Questions and answers on a binder for a lectin-domain protein

How does a small protein hold on to a surface that offers a little of everything? The target here is a Ricin B lectin domain-containing protein from the fungus Hortaea werneckii, and the sequence shown may be only one domain of it. The site mixes positively charged arginines, histidines, an acidic residue, a tryptophan and a tyrosine, prolines, and stretches of glycine and alanine where little but backbone is exposed. A binder has to match charge with charge, cover the greasy patches, and avoid crowding the flat ones.

The target sequence: MPYHLIAVNGGRVCQRRDDQVKTDTAERTDKAQQWEIEGSVNGEVAFRNLANGEYLNAEKGDAAGKVKVGPRQTWKLEKGYAPNSVWIKSVEFEDKKACLCNSYANHTKDNVVYMWPQQDAWEHSMLWYIRDVNECGADPLMLLHVQ

The starting binder, a minibinder of 63 residues: LRPITDREAETYAREVVELAKHPSPSSTEEDLILAAIREIEVYYSGDAVERFLAAVERVRAAQ

Co-folded model of the target and the binder:
């Protein structure tokens, strides 16, 4: 079941591009934007990109740490402040509270995805929707299992 | 592409209305509505945007 990872702050989706992960306008047939989820949504999950079979991977957990596809890493989904949203928290860099973060992308700004320390407030750049590519929608079934 | 359901339109509308209560420098209410429209246009056919916007008004009125 392929999924989009959708940035709350612009509605763009995570795409494997070059040696990074960026957000871009959704294209339903673009495998570089499609991720298989492996593991338990209430535990640890890995995100496998369907373009090349590599995994969502943080090179380091420091602020502005590079995100790419590469060796398998696991993440924890934590219910976000925005409805149906989640934090996507690095297990490998849990000691740095490192989360997946989208740059300012709702207009013409750079769309790079990077690591950033989890915030205690409504930070739109660090909140994500995870939605089925084929159901196209606001079916939050996966998110209903995240407590 | 498929038609949006009333439930889906309302879900998107509730997301936007709640997000708009907590704006950020990069996400005004107008930006949030436009982002939802962008997503909806990718996944849904027909009058989905009009139905979403109508749902936004219904959610606002219910508060």
């Amino acid at each position: 079941m392929p999924y989009h990872l959708i940035a709350v702050n612009g509605g763009r989706v995570c795409q494997r591009r070059d040696d990074q992960v960026k957000t871009d306008t959704a294209e339903r047939t673009d495998k570089a934007q499609q991720w298989e989820i492996e593991g338990s949504v209430n535990g640890e999950v890995a995100f496998r990109n369907l373009a090349n079979g590599e995994y969502l991977n943080a090179e380091k957990g420091d602020a502005a740490g590079k995100v790419k596809v590469g060796p398998r890493q696991t993440w924890k989904l934590e219910k976000g402040y925005a409805p149906n949203s989640v934090w996507i928290k690095s297990v490998e860099f849990e000691d740095k509270k490192a989360c997946l973060c989208n740059s300012y992308a709702n207009h013409t700004k750079d769309n790079v995805v990077y690591m950033w320390p989890q915030q205690d407030a409504w930070e739109h750049s660090m909140l994500w929707y995870i939605r089925d590519v084929n159901e196209c929608g606001a079916d939050p079934l996966m998110l209903l299992h995240v407590q | 592409l498929r038609p949006i359901t009333d439930r889906e339109a309302e879900t998107y509308a509730r997301e936007v209305v709640e997000l708009a209560k907590h704006p950020s420098p990069s996400s005004t209410e107008e930006d949030l509505i436009l982002a939802a429209i962008r997503e909806i246009e990718v996944y849904y056919s027909g009058d989905a945007v009009e139905r979403f916007l109508a749902a936004v008004e219904r959610v606002r009125a219910a508060q």

What does the starting binder do there? Its first two helices and the loop between them supply most of the contacts. On helix 1, Glu15 pairs with the target's Arg131 and Leu19 sits among Val8, Ala82, Trp122 and His124. On helix 2, Glu39 also pairs with Arg131, while Tyr43 reaches His4, Arg28 and Cys136.

How are the changes judged? Both the interfaces and the binding effects are computed, the effects by scoring complexes that a model builds; nothing is measured, and whether any design really binds is unknown. Each design is compared with the parent, the best one so far, which at first is the starting binder.

Is binding predicted to be impaired by tyrosine 43 to phenylalanine? In the parent, Tyr43 on helix 2 hydrogen-bonds to the target's His4 and packs against His4, Arg28 and Cys136. Yes, and by a large margin, so the parent stands. The model no longer settles on a trustworthy interface. The mutation keeps the ring and removes only the hydroxyl, so the lost hydrogen bond to His4 is the likely reason.

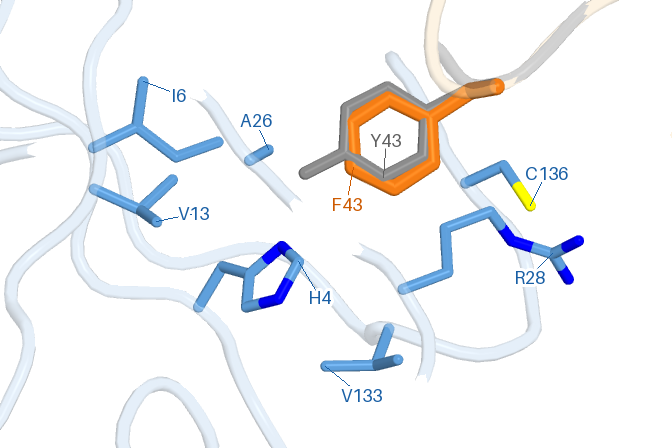
Tyrosine 43 to phenylalanine, laid onto the parent's pose, with the old side chain gray, the new one orange and target residues including His4, Arg28 and Cys136 blue. These views use one predicted model apiece and draw its polar contacts as dashes; the text counts only contacts that most of the models share.

Estimate whether tyrosine 12 to asparagine improves, impairs or maintains binding. Tyr12, on helix 1, packs against the target's Ala138. The prediction is that it impairs binding badly, and the parent is kept. No dependable placement of the binder emerges, so there are no new contacts to read. Asparagine is smaller and has no aromatic ring, which probably leaves the patch near Ala138 poorly covered.

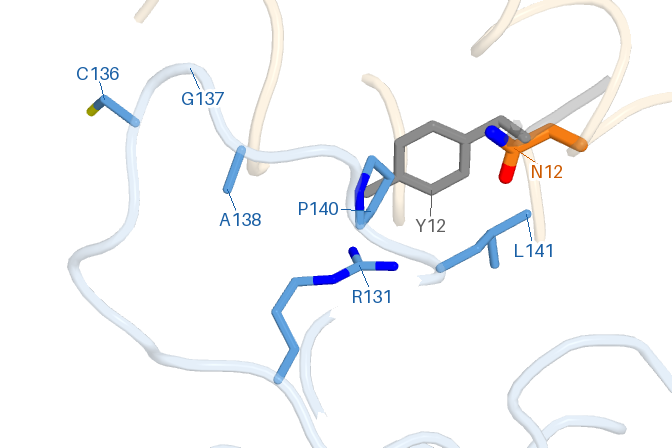
Tyrosine 12 to asparagine, near the target's Arg131, Cys136, Gly137 and Ala138.

Were the binder to carry leucine 19 to phenylalanine together with tyrosine 43 to leucine, how would it fare against the parent? Leu19, on helix 1, packs on the target's Val8, Ala82, Trp122 and His124; Tyr43 makes the His4 hydrogen bond and the packing already described. It is predicted to do far worse, and the parent stays. The modelled interface is again unreliable. Leucine cannot make a side-chain hydrogen bond to His4, which may be part of the cause, but the pair does not show what phenylalanine 19 does by itself.

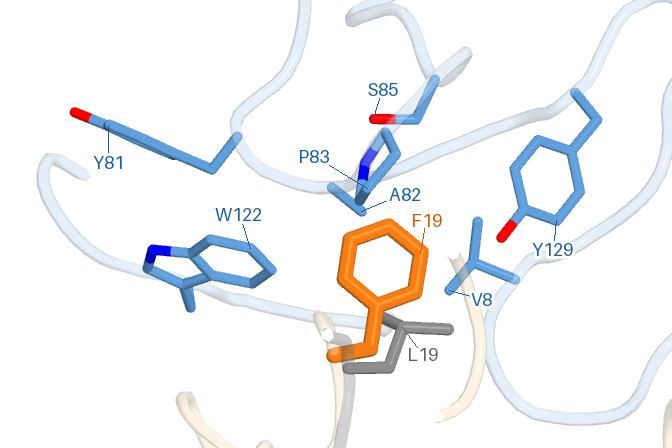
Leucine 19 to phenylalanine, laid onto the parent's pose, near the target's Val8, Ala82, Trp122 and Tyr129.

Does alanine 35 to leucine impair the predicted binding? Ala35, on helix 2, rests against the target's Gly10. Yes, it is expected to be worse, and the parent carries on. Leu35 touches both Asn9 and Gly10, yet Leu32 loses its packing on His124 and Arg38 loses its hydrogen bond to the backbone of Gly10. The larger side chain probably crowds a tight spot, costing its neighbors more than it gains.

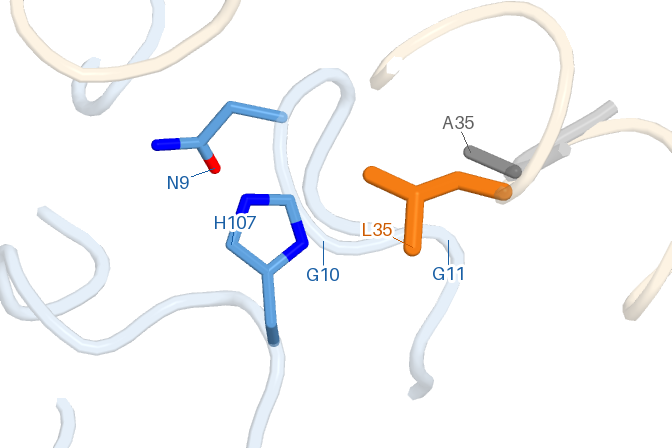
Alanine 35 to leucine, near the target's Asn9, Gly10, Gly11 and His107.

Would threonine 11 to arginine improve, impair or maintain binding? Thr11, on helix 1, packs on the target's Ala138. The estimate is that it impairs binding, so the parent is unchanged. That is surprising on paper: Arg11 forms a salt bridge with Asp139, hydrogen-bonds to the backbone of Gly137 and Ala138, and packs on Pro140. Binder residues Arg2 and Glu39 gain contacts too. Nothing in these contacts explains the poorer result; more contacts do not always mean a better prediction.

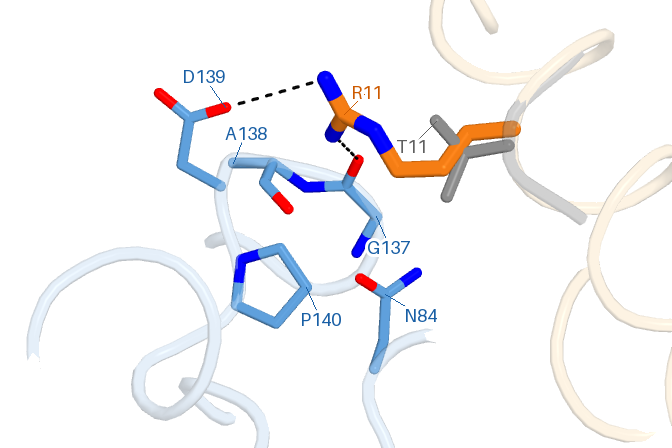
Threonine 11 to arginine, near the target's Gly137, Ala138, Asp139 and Pro140.

Suppose the binder carries arginine 2 to histidine and tyrosine 43 to threonine; how does it compare with the parent? Arg2, in the leading loop, hydrogen-bonds to the backbone of the target's Glu135, and Tyr43 holds its place against His4, Arg28 and Cys136. It is predicted to be far worse, and is not carried forward. The model finds no interface it can stand behind. Threonine keeps a hydroxyl but is much shorter than tyrosine and has no ring, so it probably cannot replace Tyr43's contacts. The share owed to histidine 2 remains unknown.

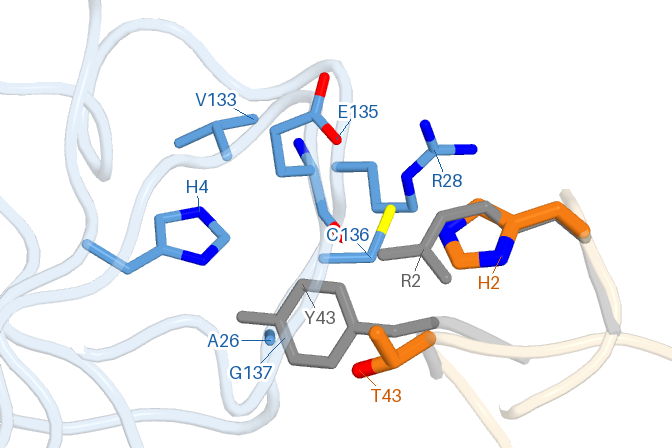
Tyrosine 43 to threonine and arginine 2 to histidine, laid onto the parent's pose, near the target's His4, Arg28, Glu135 and Cys136.

Is binding expected to suffer from tyrosine 12 to aspartate combined with serine 27 to asparagine? Tyr12 packs on the target's Ala138, while Ser27, in the loop between the helices, hydrogen-bonds to His124. Yes, severely, and the parent remains. The predicted complex loses its definition altogether. Aspartate, like asparagine, removes the aromatic ring at position 12, a plausible cause, though the serine mutation may also contribute.

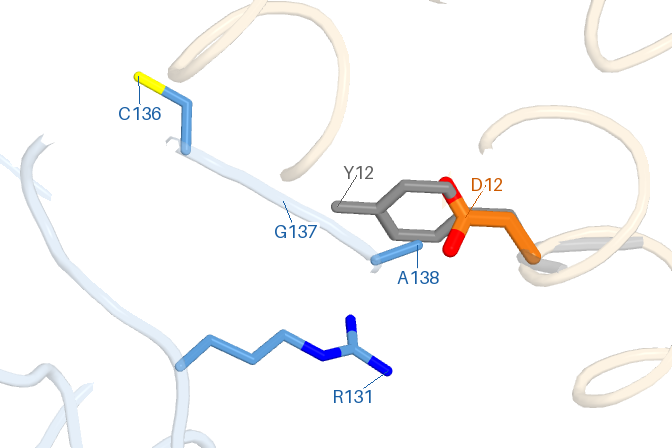
Tyrosine 12 to aspartate, laid onto the parent's pose, near the target's Arg131, Cys136, Gly137 and Ala138.

Estimate the effect of alanine 35 to glutamate. The alanine, once more, is the small residue lying on the target's Gly10. Binding is likely impaired, and the parent holds. Glu35 packs on Gly10 and His107 and hydrogen-bonds to His107, but Ser27 loses its hydrogen bond to His124 and Leu32 its packing there. As with leucine, the bigger side chain finds contacts of its own while those around it weaken, which again suggests a place with little room.

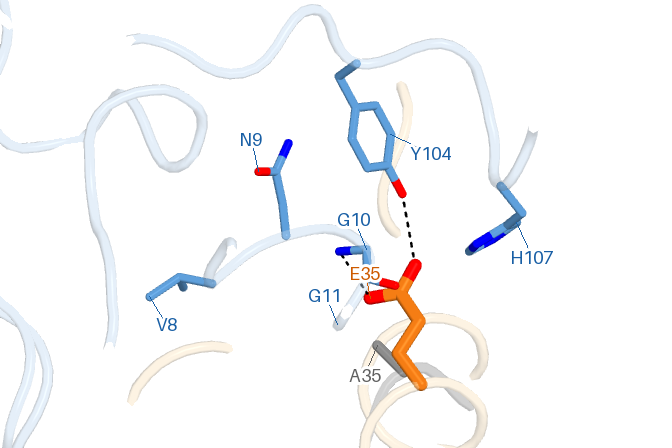
Alanine 35 to glutamate, near the target's Asn9, Gly10, Tyr104 and His107.

Were the binder to carry glutamate 8 to isoleucine and serine 26 to tyrosine, would it beat the parent, match it or fall behind? Glu8, on helix 1, packs on the target's Ala138, and Ser26, in the loop between helices, makes only slight contact with Tyr104. It is predicted to be better, and it becomes the new parent. Tyr26 now packs on Trp122, while Ile8 has little contact with Ala138. Glu18 gains Ala82, and Val42 gains a backbone hydrogen bond to Arg28, though His22 loses Trp122 and Tyr43 loses its packing on His4. Aromatic packing on Trp122 is a reasonable explanation, but the two mutations arrive together and neither can claim the credit.

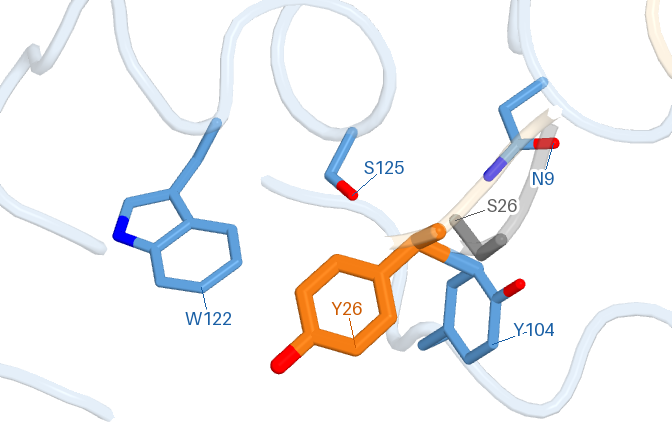
Serine 26 to tyrosine, near the target's Asn9, Tyr104, Trp122 and Ser125.

Is the predicted binding impaired by glutamate 15 to serine? In the new parent, Glu15 packs on the target's Pro83 and Tyr129, hydrogen-bonds to Asn84 and forms a salt bridge with Arg131. Yes, it is worse, and the parent stays. Ser15 keeps just a hydrogen bond to Tyr129, and Val42 loses its backbone hydrogen bond to Arg28. Serine is short and uncharged, so it cannot pair with Arg131 as glutamate does.

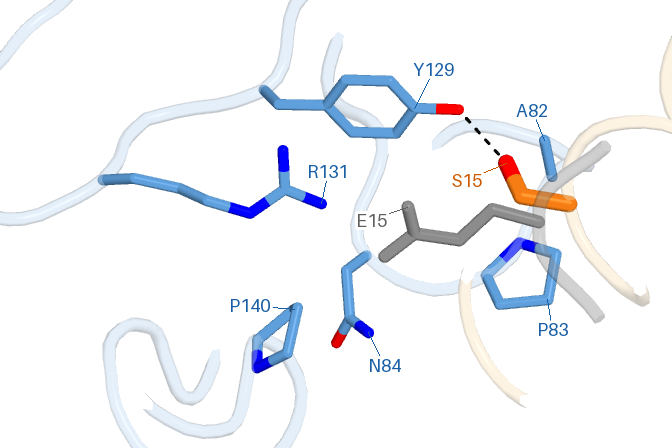
Glutamate 15 to serine, near the target's Pro83, Asn84, Tyr129 and Arg131.

What is the likely effect of proline 25 to tryptophan: better, worse or unchanged? Pro25 sits in the loop between helices and has only a glancing contact with the target's Ala121. The forecast is worse, so the parent is retained. Trp25 finds no lasting contact, the binder shifts in its modelled position, and two contacts elsewhere disappear: Arg7's salt bridge with Asp139 and Val42's backbone hydrogen bond to Arg28. A large, greasy side chain with nothing to cover probably brings no benefit here.

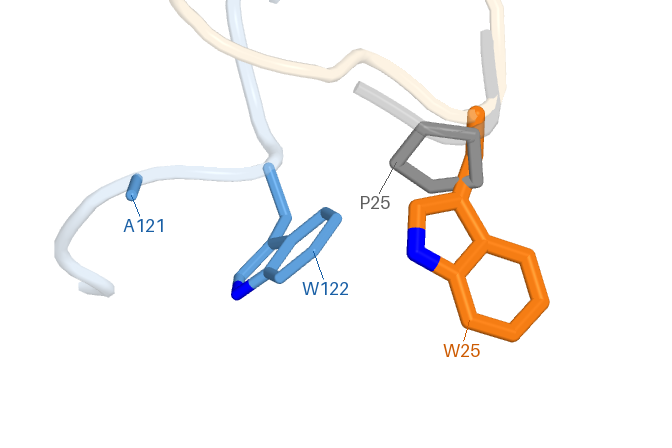
Proline 25 to tryptophan, near the target's Ala121 and Trp122.

How would the binder fare with histidine 22 to asparagine? His22, in the loop after helix 1, packs on the target's Tyr81 and Glu123, hydrogen-bonds to Glu123, and makes a backbone hydrogen bond to His124. It is likely worse than the parent, which is kept. Asn22 still packs on Tyr81 and keeps the backbone hydrogen bond, but contact with Glu123 is gone, as is Val42's bond to Arg28. The loss of a polar partner for the acidic Glu123 is the probable reason.

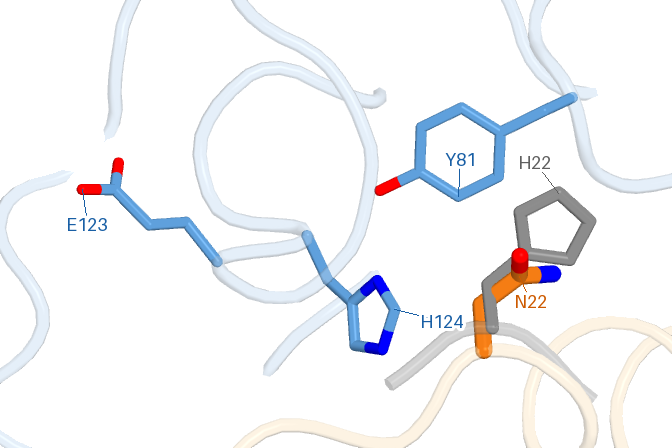
Histidine 22 to asparagine, near the target's Tyr81, Glu123 and His124.

Does arginine 14 to phenylalanine weaken the predicted binding? Arg14, on helix 1, only grazes the target's Pro83. It does, and the parent is unchanged. Phe14 packs properly on Pro83, Thr11 touches Ala138 and Tyr43 regains His4, while Glu18 loses Ala82 and Val42 loses its backbone hydrogen bond to Arg28. Gains and losses are mixed, and the contacts do not settle why the balance is unfavorable.

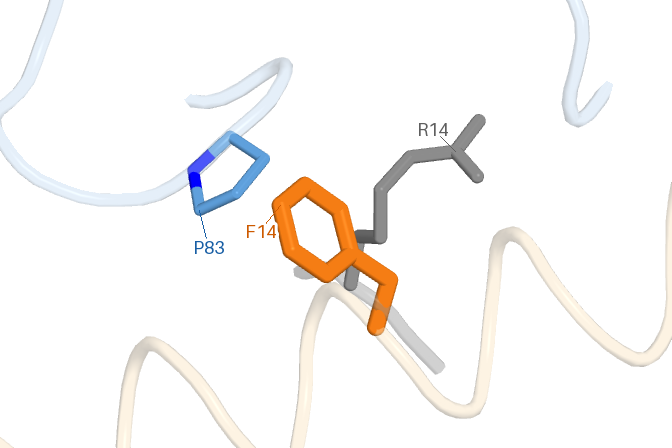
Arginine 14 to phenylalanine, near the target's Pro83.

Estimate the outcome for glutamate 15 to aspartate with alanine 35 to lysine. Glu15 holds Arg131, Asn84, Pro83 and Tyr129 on the target; Ala35 lies on Gly10. The pair is likely to impair binding heavily, so the parent survives. No believable interface is left to inspect. Aspartate keeps the negative charge but is shorter, and lysine is far bulkier than alanine; either could be responsible, and this design cannot separate them.

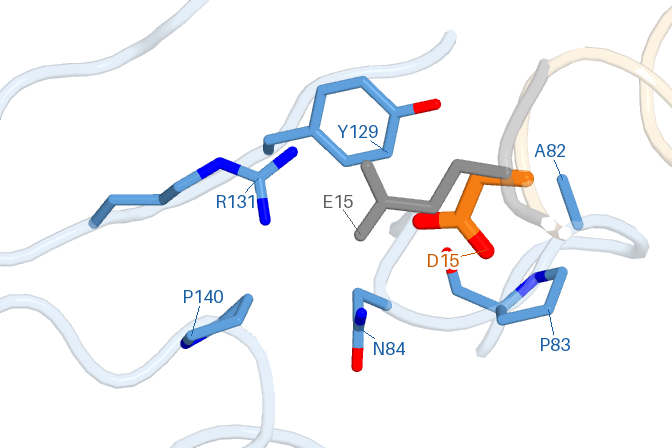
Glutamate 15 to aspartate, laid onto the parent's pose, near the target's Pro83, Asn84, Tyr129 and Arg131.

If leucine 19 becomes valine, where does the binder stand relative to the parent? Leu19 packs on the target's Val8, Tyr81 and Ala82, and makes a backbone hydrogen bond to His124. It is predicted to stand below, and the parent is not replaced. Val19 keeps Val8 and the backbone hydrogen bond and adds packing on His124, but drops Tyr81 and Ala82. Asp31 gains His107; Glu18 loses Ala82, and Val42 its bond to Arg28. Valine is smaller, so it probably fills this greasy pocket less well.

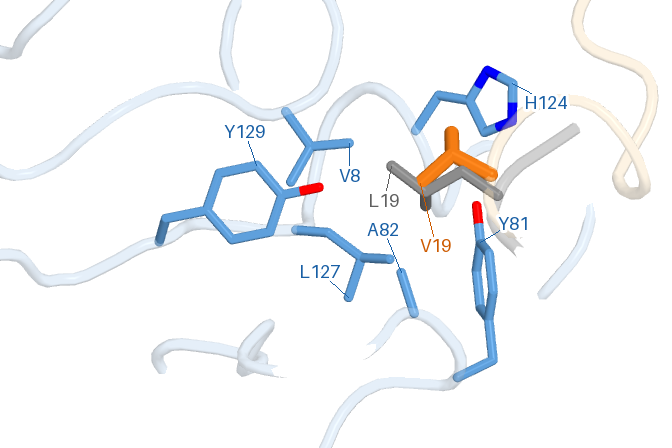
Leucine 19 to valine, near the target's Val8, Tyr81, Ala82 and His124.

Is binding impaired, by the model's reckoning, when histidine 22 changes to leucine? The histidine packs on the target's Tyr81 and Glu123, hydrogen-bonds to Glu123 and bonds to His124 through its backbone. Yes, impaired, and the parent is kept. Leu22 packs on Tyr81 and His124 but has lost both hydrogen bonds, and the binder's pose shifts. Leu19 and Tyr43 each pick up a histidine, whereas Glu18 and Leu19 lose Ala82 and Ser24 loses His124. A nonpolar side chain offers the charged Glu123 nothing, which probably counts against it.

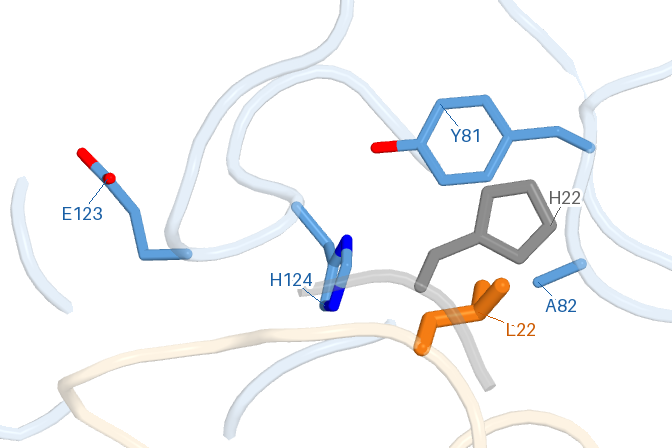
Histidine 22 to leucine, near the target's Tyr81, Ala82, Glu123 and His124.

Would tyrosine 12 to histidine improve, impair or maintain binding? In the current parent, Tyr12 has only a slight contact with the target's Arg131. The prediction is an improvement, and this design becomes the parent. His12 touches Arg131 just as lightly, while Leu19 gains a backbone hydrogen bond to Tyr81 and Tyr43 packs on His4 again. The direct contacts do not explain the gain. Histidine does keep an aromatic ring, unlike asparagine and aspartate, which may matter, though those two were tried on an earlier parent.

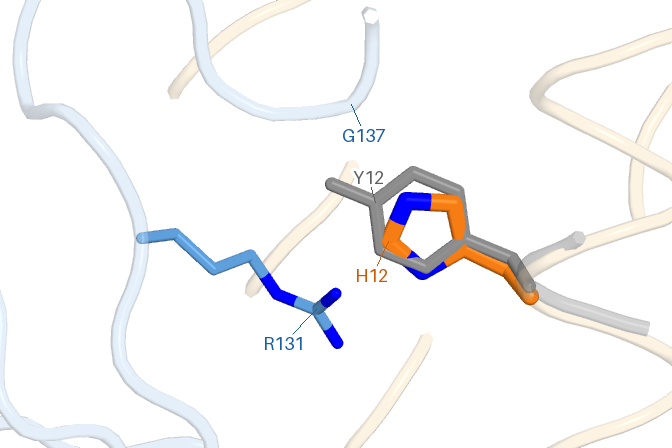
Tyrosine 12 to histidine, near the target's Arg131 and Gly137.

Were the binder to carry histidine 22 to arginine, how would it do against this latest parent? His22 packs on the target's Tyr81, hydrogen-bonds to Glu123 and makes its backbone hydrogen bond to His124. It is likely far better, and it takes over as the parent. Arg22 keeps the Tyr81 packing and the backbone bond, and turns the hydrogen bond to Glu123 into a salt bridge; Tyr44 also packs on Cys136. Placing a full positive charge beside an acidic residue is the likely reason.

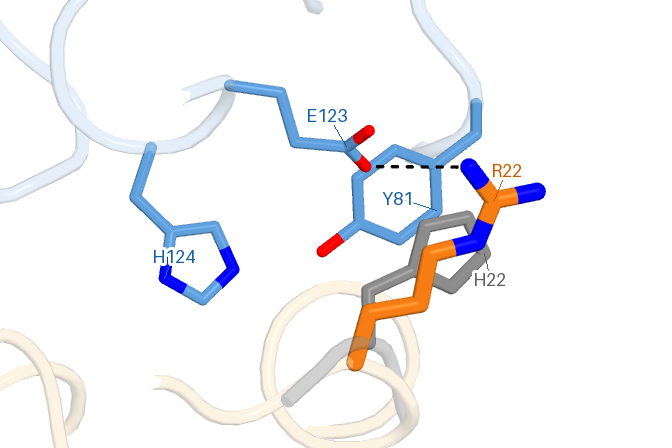
Histidine 22 to arginine, near the target's Tyr81, Glu123 and His124.

Which design is best overall? It is this last one, predicted to be far better than the starting binder. It carries isoleucine 8, histidine 12, arginine 22 and tyrosine 26.

The final binder: LRPITDRIAETHAREVVELAKRPSPYSTEEDLILAAIREIEVYYSGDAVERFLAAVERVRAAQ

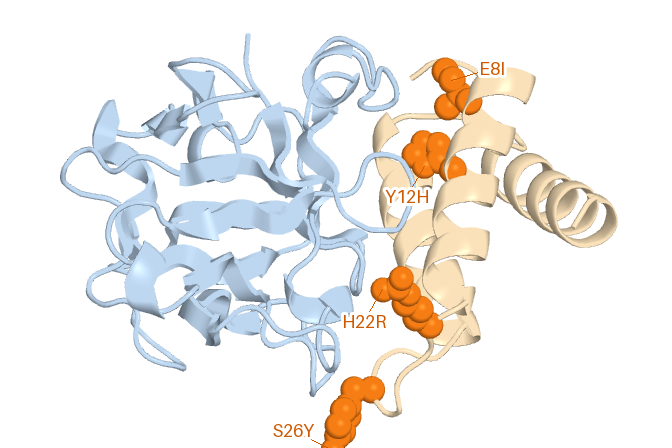
The whole final complex, target pale blue and binder pale orange, with the side chains that differ from the start as orange spheres.

What, then, does this target want from a binder? The predictions favor a long acidic side chain at position 15 to pair with the target's Arg131; serine there does worse, and aspartate fails in a design that also changes position 35. Glu39 makes a second salt bridge with Arg131, though it is never tested. Position 43 favors tyrosine, with both ring and hydroxyl, against His4, Arg28 and Cys136: phenylalanine alone is enough to spoil the prediction, and leucine and threonine fail in paired designs. Position 19 favors leucine among Val8, Tyr81 and Ala82. Valine is worse, and phenylalanine is tried only alongside a second mutation.

Position 22 favors a positive charge facing Glu123, with arginine ahead of histidine, and histidine ahead of asparagine and leucine. Position 12 seems to favor an aromatic ring, histidine most of all, though the reason is unclear. Tyrosine 26, packed on Trp122, looks helpful but shares its evidence with isoleucine 8.

What is best avoided? Bulk at position 35, where alanine lies on Gly10 and leucine and glutamate both do worse; lysine fails too, but in a pair. Large greasy residues at positions 14 and 25 also lower the prediction, as does arginine at position 11 despite its many new contacts. The predictions reward a side chain that suits its partner without disturbing its neighbors, rather than contact for its own sake.